The site on this Chemotaxis protein MotB family protein from Leptospira interrogans poses a mixed chemical problem. An exposed strand edge offers backbone groups for hydrogen bonding, a greasy surface lies between that strand and a helix, and charged side chains sit close by. A binder has to accommodate all three in one pose.

Target sequence: MGNYPGNLIIIEGHTDNVPIRTKKFSDNWQLSGERALSVLHYFLESKILDPRNFSLAGYGEFQPIVSNDTPENRALNRRVDIVVVPR

Starting minibinder, 79 residues: QMSFADILKKVAVLLEKFAIKLQAEENVISGVSVKLDKDRKRFTFTLVYPDSSDSKEDMQVIFNFKSFKDLLREILKAQ

The predicted pose of the binder on its target:
Amino acid sequence: MGNYPGNLIIIEGHTDNVPIRTKKFSDNWQLSGERALSVLHYFLESKILDPRNFSLAGYGEFQPIVSNDTPENRALNRRVDIVVVPR
Amino acid sequence: QMSFADILKKVAVLLEKFAIKLQAEENVISGVSVKLDKDRKRFTFTLVYPDSSDSKEDMQVIFNFKSFKDLLREILKAQ
């Protein structure tokens, strides 16, 4: 069965609902995953947190924290959440 | 070995250093916030990213050291 030997750190990437297509990112799914991965790499480079305690997810535009109906709200959805969960 | 409070402190310190690094190289984060979900006993640090329409004005202010230290202090008091 699964084992949680320490605290879990979950890195969750998100975008707003504006479609993107760039040389680097083909869609919001890829952007959200790359945002989360960039943060993960930064934490791992520090070498003070155990890699086995991390989880990574990209949600594209589909887990907004607020509606995407205003520029202000869209700004809040363009985010990475770093969730620390005690065991 | 490491306590939940120790993990939170290290995450906060690393995010502060991350913001300083990005300010020196390239602005990719417009802000950070912290939420405590008391029902689920979890802390969420949120990094906010710019868009092209209004991001440069907001994006020149990534982290305020005084504000970040105050936020960290509040997190530690909640323990």
């Amino acid at each position: 069965m699964g084992n949680y030997p320490g605290n879990l750190i979950i890195i969750e990437g998100h975008t707003d609902n504006v479609p993107i297509r760039t040389k680097k990112f083909s869609d919001n799914w890829q952007l959200s995953g790359e945002r989360a991965l960039s943060v993960l790499h930064y934490f791992l480079e520090s070498k003070i947190l155990d890699p086995r305690n991390f989880s990574l997810a990209g949600y594209g535009e589909f887990q907004p924290i607020v509606s995407n109906d205003t520029p202000e709200n869209r700004a809040l959805n363009r985010r990475v959440d770093i969730v620390v969960v005690p065991r | 070995q490491m306590s939940f409070a120790d993990i939170l402190k290290k995450v906060a310190v690393l995010l502060e250093k991350f913001a300083i690094k990005l300010q020196a190289e390239e602005n990719v984060i417009s802000g950070v916030s912290v939420k405590l979900d008391k029902d689920r006993k979890r802390f969420t640090f949120t990094l906010v990213y710019p868009d092209s329409s209004d991001s440069k004005e907001d994006m020149q202010v990534i982290f305020n050291f005084k504000s970040f230290k105050d936020l960290l202090r509040e997190i530690l008091k909640a323990q």

Every structure here, and every judgement that binding rises, falls or holds, is computed rather than measured.

At the start, the binder's first helix lays hydrophobic side chains on target Tyr42, Phe43, Ile82 and Val84. Its second strand and the following loop run along the target's edge, with Phe43, Phe45, Leu47 and Tyr49 pairing through their backbones with target Val84, Ile82, Val80 and Arg78, respectively. Residues are the binder's unless assigned to the target, and each mutant is made from the best design so far, the reference.

With K41V, predicted binding improves greatly over the starting design. Lys41, on the second strand, only grazes target Val84 and Pro86, whereas Val41 takes over the backbone pairing with target Val84 from Phe43. The pose shifts, bringing Asp39 against target Pro86 and Arg40 against target Val83 and Val85. The strand appears to slide by two residues, perhaps helped by valine's preference for extended backbone. This mutant becomes the reference.

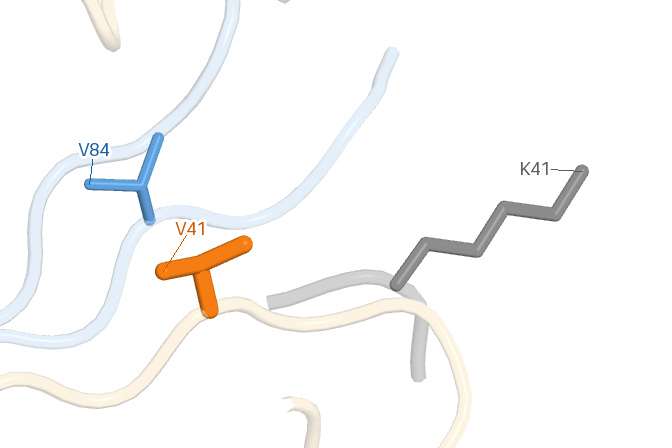
K41V beside target Val84, with the old binder laid onto the new pose, the old side chain gray, the new one orange and the target blue. These views use one predicted model apiece and draw its polar contacts as dashes; the text goes by what most predictions agree on, which may be fewer bonds.

For R40Y, the computed change in binding is a decrease. Tyrosine lies on target Val83 and Val85 as arginine does, but the pose moves, and on the helix Leu8 loses target Val84 and Lys10 loses target Ile48. The cost may therefore arise away from the mutated strand.

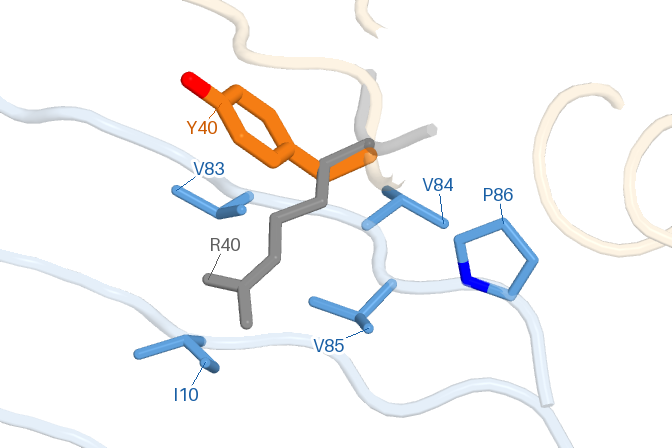
R40Y with target Val83, Val84, Val85 and Pro86.

The binder next takes R42M, and the predicted outcome is a steep decline. From the strand, Arg42 forms salt bridges with target Glu12 and Asp81 and rests on target Val83. Methionine is long but uncharged, and the mutant cannot be placed reliably on the target, which suggests that those bridges help locate the strand.

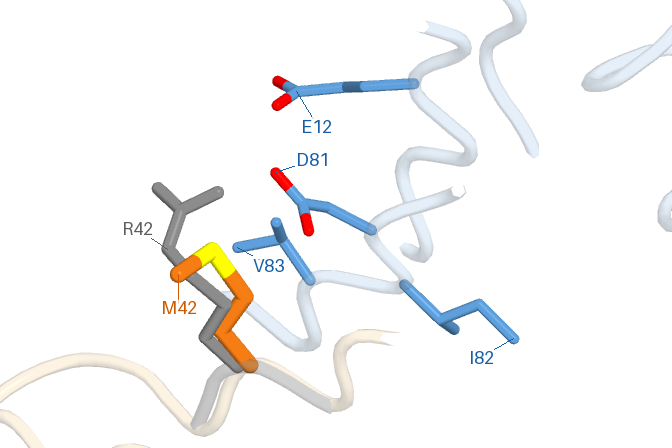
R42M with target Glu12, Asp81, Ile82 and Val83.

D54K is expected to make the binder superior to the reference. Asp54, in a loop, has a salt bridge with target Arg74, while Lys54 finds no lasting partner, and Tyr49 also comes away from target Arg35. These losses do not explain the gain. D54K is carried forward with K41V.

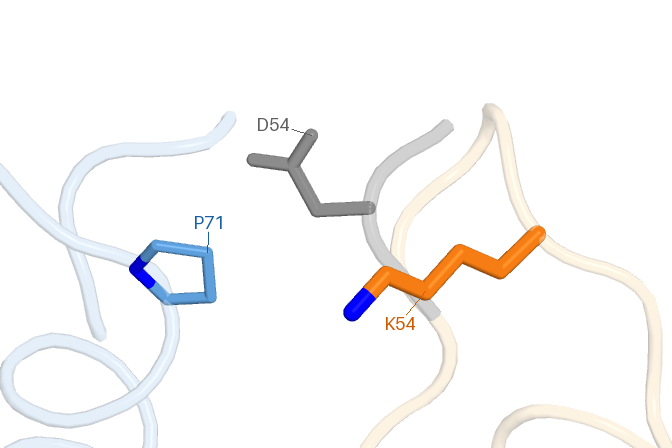
D54K near target Pro71, with the old binder superposed on the new pose.

When R42M is repeated on this new reference, modelled binding again deteriorates sharply. The bridges to target Glu12 and Asp81 are forfeited and no dependable pose emerges, so the altered loop apparently offers no compensation.

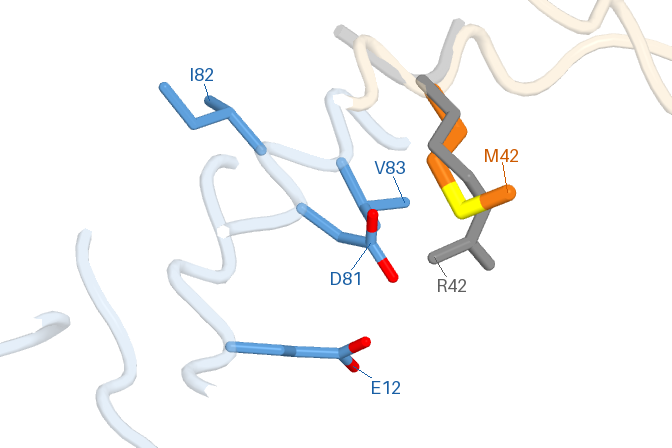
R42M in the Lys54 background, with target Glu12, Asp81 and Val83.

For F4M, the prediction is a large decrease in binding. Phe4, near the start of the helix, covers target Val84 and Pro86, but methionine only brushes the proline. The pose shifts, Lys10 leaves target Ile48, and Leu14 leaves target Tyr42 and Ser46. In this background, the ring seems to help seat the helix.

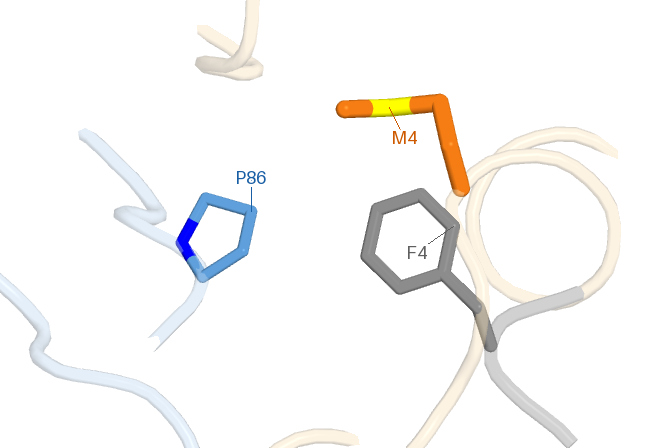
F4M beside target Pro86, with the old binder laid onto the new pose.

Two mutations arrive together in K10Y/Y49I, and the computed outcome is a marked decline. On the helix, Tyr10 keeps the lysine's contact with target Ile48 and adds target Leu49. In the loop, where Tyr49 leans on target Arg78, Ile49 pairs with that residue's backbone and also reaches target Arg35 and Arg79. However, Leu14 loses target Tyr42 and Phe18 loses target Val39. Those losses may outweigh the local gains, though neither mutation can be blamed alone.

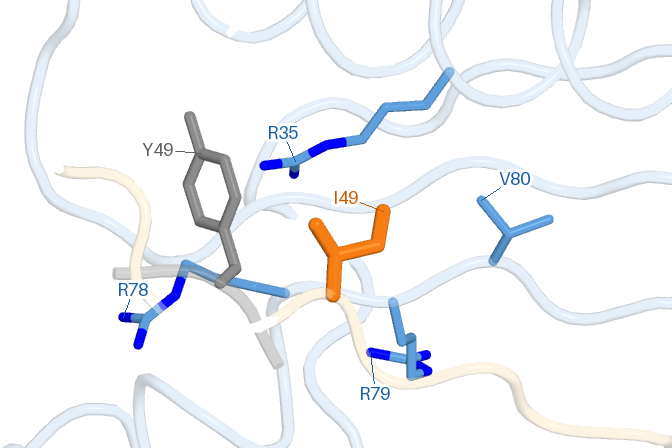
Y49I with target Arg35, Arg78, Arg79 and Val80, the old binder overlaid on the new pose.

L14T/V41A is predicted to leave the binder far inferior to the reference. Leu14 nestles among target Tyr42, Phe43, Ser46 and Leu49, and the shorter, more polar threonine retains only the phenylalanine. Ala41 touches target Pro86 but lacks valine's backbone bond to target Val84, and in the shifted pose Asp39 and Arg40 lose their packing. Helix and strand are both disturbed, so their shares cannot be separated.

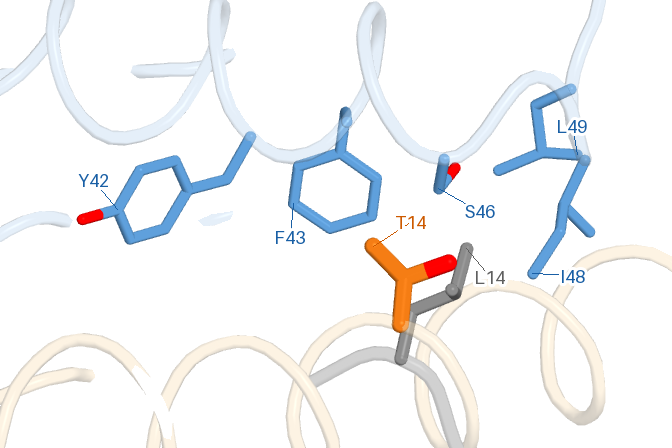
L14T among target Tyr42, Phe43, Ser46, Ile48 and Leu49.

With R42G, computed binding deteriorates severely. Glycine has no side chain to offer target Glu12 and Asp81, and ends up skimming target Val84 to Pro86. Phe43 reclaims target Val84 from Val41, while Arg40 now bridges to target Glu12. The strand seems to slip back to its starting register, putting another arginine near the acidic patch without rescuing the design.

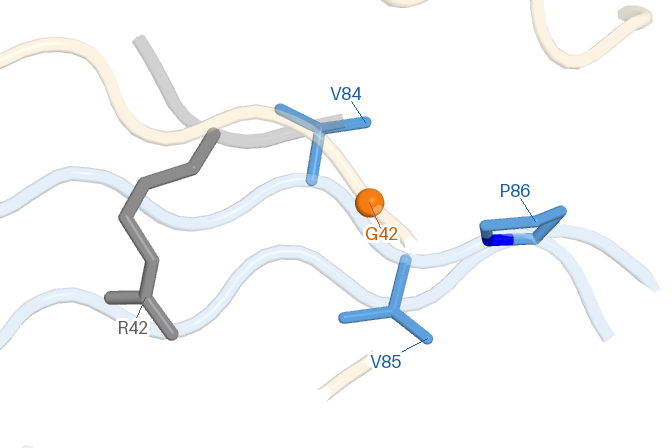
R42G with target Val84, Val85 and Pro86, the old binder laid onto the new pose.

The modelled effect of F4W is a large decrease in binding. Tryptophan keeps target Pro86 but gives up target Val84. The binder shifts, with Leu8, Lys10 and Leu14 shedding contacts as Phe63 and Lys69 meet the target helix. The indole may be too bulky here, and aromatic character alone is evidently not enough.

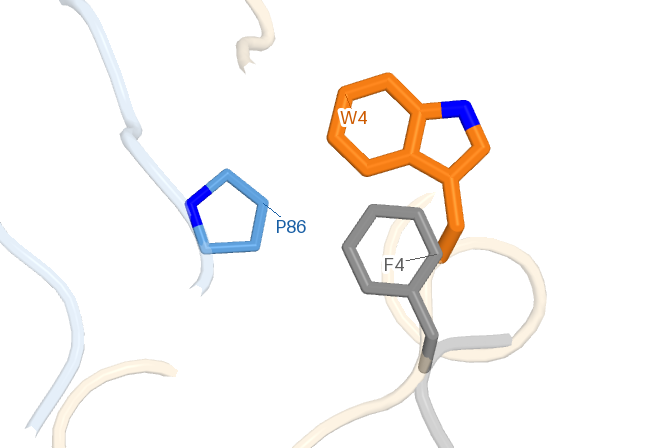
F4W beside target Pro86, with the old binder superposed on the new pose.

The strand receives R42N, and the predicted result is another steep decline. Asparagine can hydrogen bond, but it lacks the reach and charge with which arginine engages target Glu12 and Asp81, and no trustworthy pose results. Taken with methionine and glycine, this points to a need for a long, positive side chain.

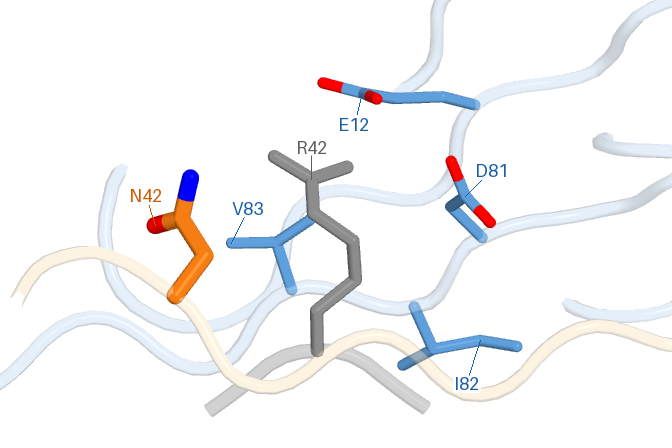
R42N laid onto the earlier design's pose, with target Glu12, Asp81, Ile82 and Val83.

I7T/F45L is expected to bind better than the reference. Ile7 hardly reaches target Ile9 and Val84, whereas Thr7 sits against both and hydrogen bonds to target Asn7, a plausible use of a methyl and a hydroxyl at the rim of a greasy patch. Leu45 keeps the backbone bond to target Val80 but loses phenylalanine's contact with target Ile82. Elsewhere, Met2 and Phe4 engage target Asn7 and Leu14 gains target Ile48, although Leu15 loses target Phe43. Neither mutation is tested alone, and both pass into the new reference.

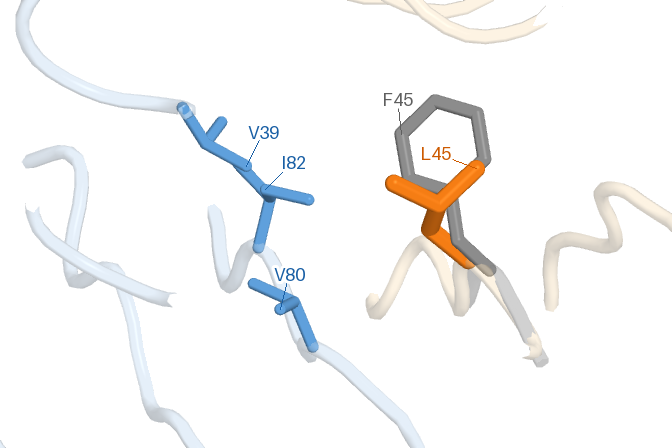
F45L with target Val39, Val80 and Ile82.

With S52E, predicted binding stays about the same. Neither serine nor glutamate makes a persistent target contact from this loop position, so the added charge probably has little to act on. The reference keeps Ser52.

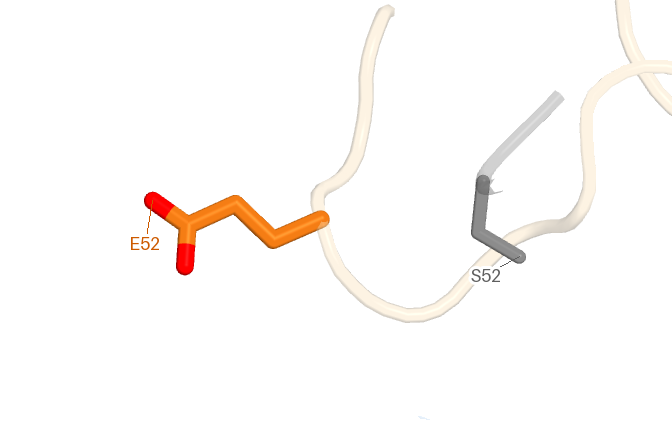
S52E, with the old binder laid onto the new pose and no target residue close enough to draw.

For F4M on the present reference, the computed change in binding is essentially none. Methionine now matches phenylalanine's contacts with target Asn7, Val84 and Pro86, though Met2 loses its bond to target Asn7 and Thr7 its contact with target Val84. The same mutation is very costly before I7T/F45L, so that pair may make the helix less dependent on the ring. Phe4 stays.

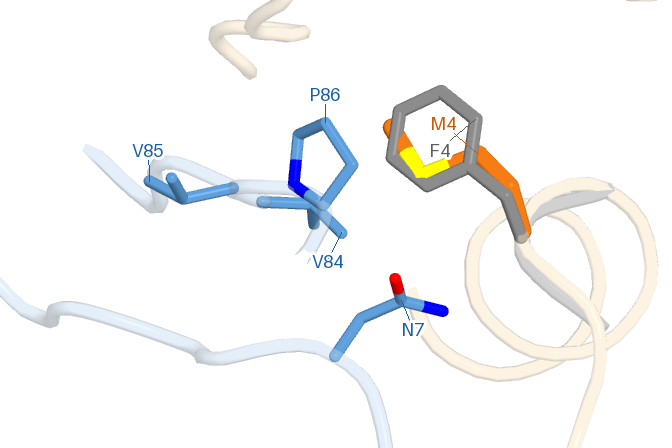
F4M with target Asn7, Val84, Val85 and Pro86.

The binder takes L15H/Y49F, and the modelled outcome is a sharp decline. Leu15 lies against target Ile82, while histidine holds no stable contact. Phe49 gains a backbone hydrogen bond to target Arg78, where tyrosine only grazes target Arg35, but the pose moves and Met2 and Thr7 lose their bonds to target Asn7. A polar ring on the helix's greasy face is a reasonable suspect, although the double mutant cannot establish that.

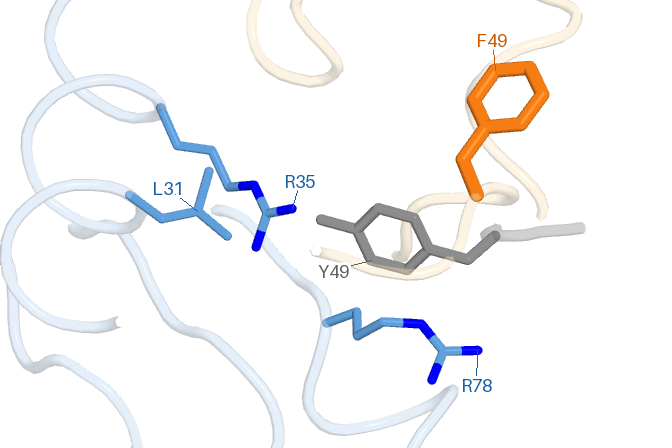
Y49F with target Leu31, Arg35 and Arg78.

L47E is predicted to put the binder on par with the reference. This loop residue trades packing against target Arg35 for a salt bridge with it, and keeps its backbone pairing with target Arg78. The two interactions seem to be worth about the same, perhaps because the new charge pays a desolvation cost. Leu47 is retained.

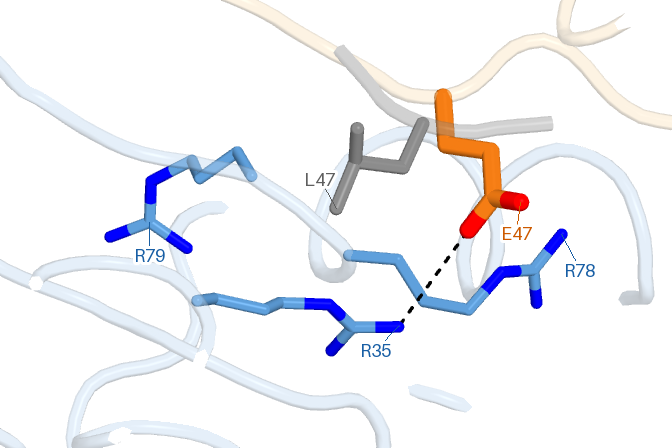
L47E with target Arg35, Arg78 and Arg79.

With F18Y/D39L, computed binding deteriorates greatly. On the helix, Tyr18 keeps target Val39 and Tyr42 but loses target Ser38. In the loop, Leu39 scarcely meets target Pro86, where aspartate packs, and elsewhere Val11 gains target Val84. Such modest changes neither explain so large a drop nor identify the mutation responsible.

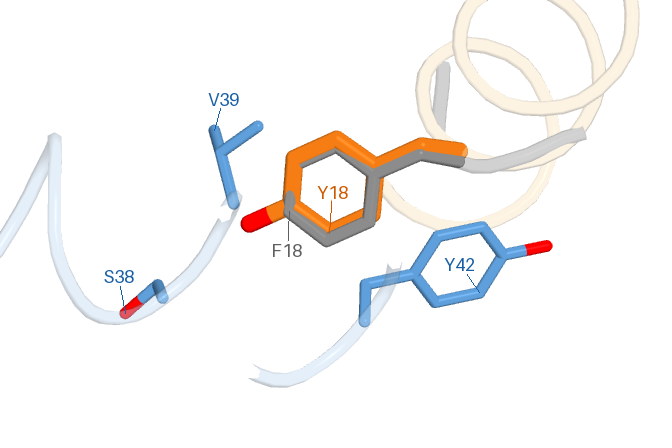
F18Y with target Ser38, Val39 and Tyr42.

For M59P, no appreciable change in binding is predicted. Neither residue engages the target consistently, and the loop seems to tolerate proline's restricted backbone. The reference is unchanged.

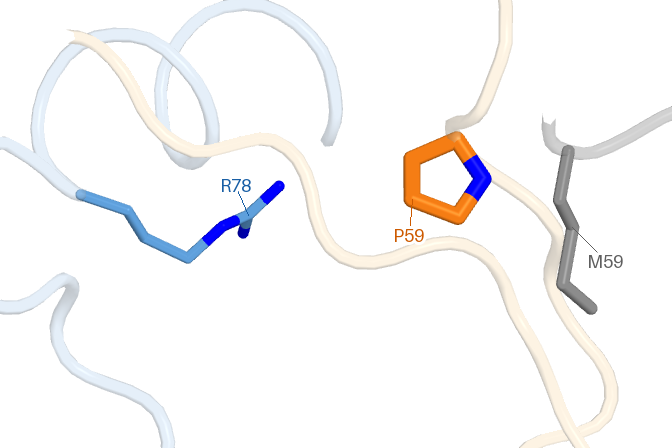
M59P near target Arg78, with the old binder overlaid on the new pose.

The best design overall is I7T/K41V/F45L/D54K, which has a confidently modelled interface and is predicted to bind far better than the start.

Its sequence: QMSFADTLKKVAVLLEKFAIKLQAEENVISGVSVKLDKDRVRFTLTLVYPDSSKSKEDMQVIFNFKSFKDLLREILKAQ

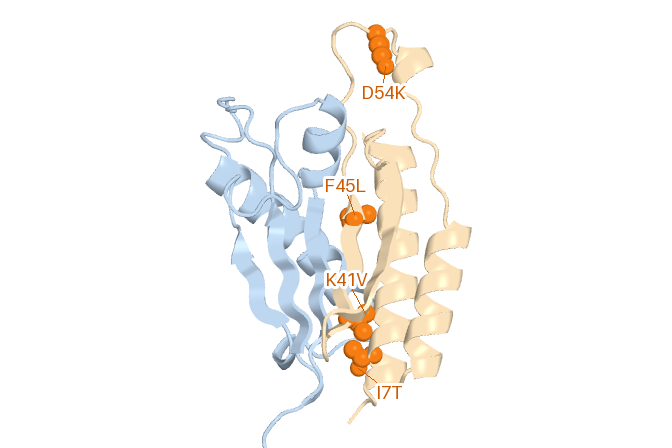
The whole final complex, with the target pale blue, the binder pale orange and the side chains that differ from the start as orange spheres.

For this target, the predictions favor a strand and adjoining loop whose positions 41, 43, 45 and 47 pair with the backbone of target Val84, Ile82, Val80 and Arg78. Valine suits position 41 much better than lysine. Arginine at 42, facing target Glu12 and Asp81, is the clearest side-chain requirement, and arginine is also preferred to tyrosine at 40. Position 47 accepts leucine or glutamate against target Arg35.

On the helix they favor a hydrophobic face, with Val11, Leu14, Leu15 and Phe18 covering target Val39, Tyr42, Phe43 and Ile82, and Phe4 on target Val84 and Pro86. Thr7 beside target Asn7 is favored together with Leu45, and only with that pair does methionine serve at 4. Lys54 helps for no evident reason, while loop positions 52 and 59 tolerate the substitutions tried. The things to avoid are a neutral residue at 42, tryptophan at 4 and, more tentatively because each comes with a second mutation, tyrosine at 10 or added polarity at 14, 15 and 18.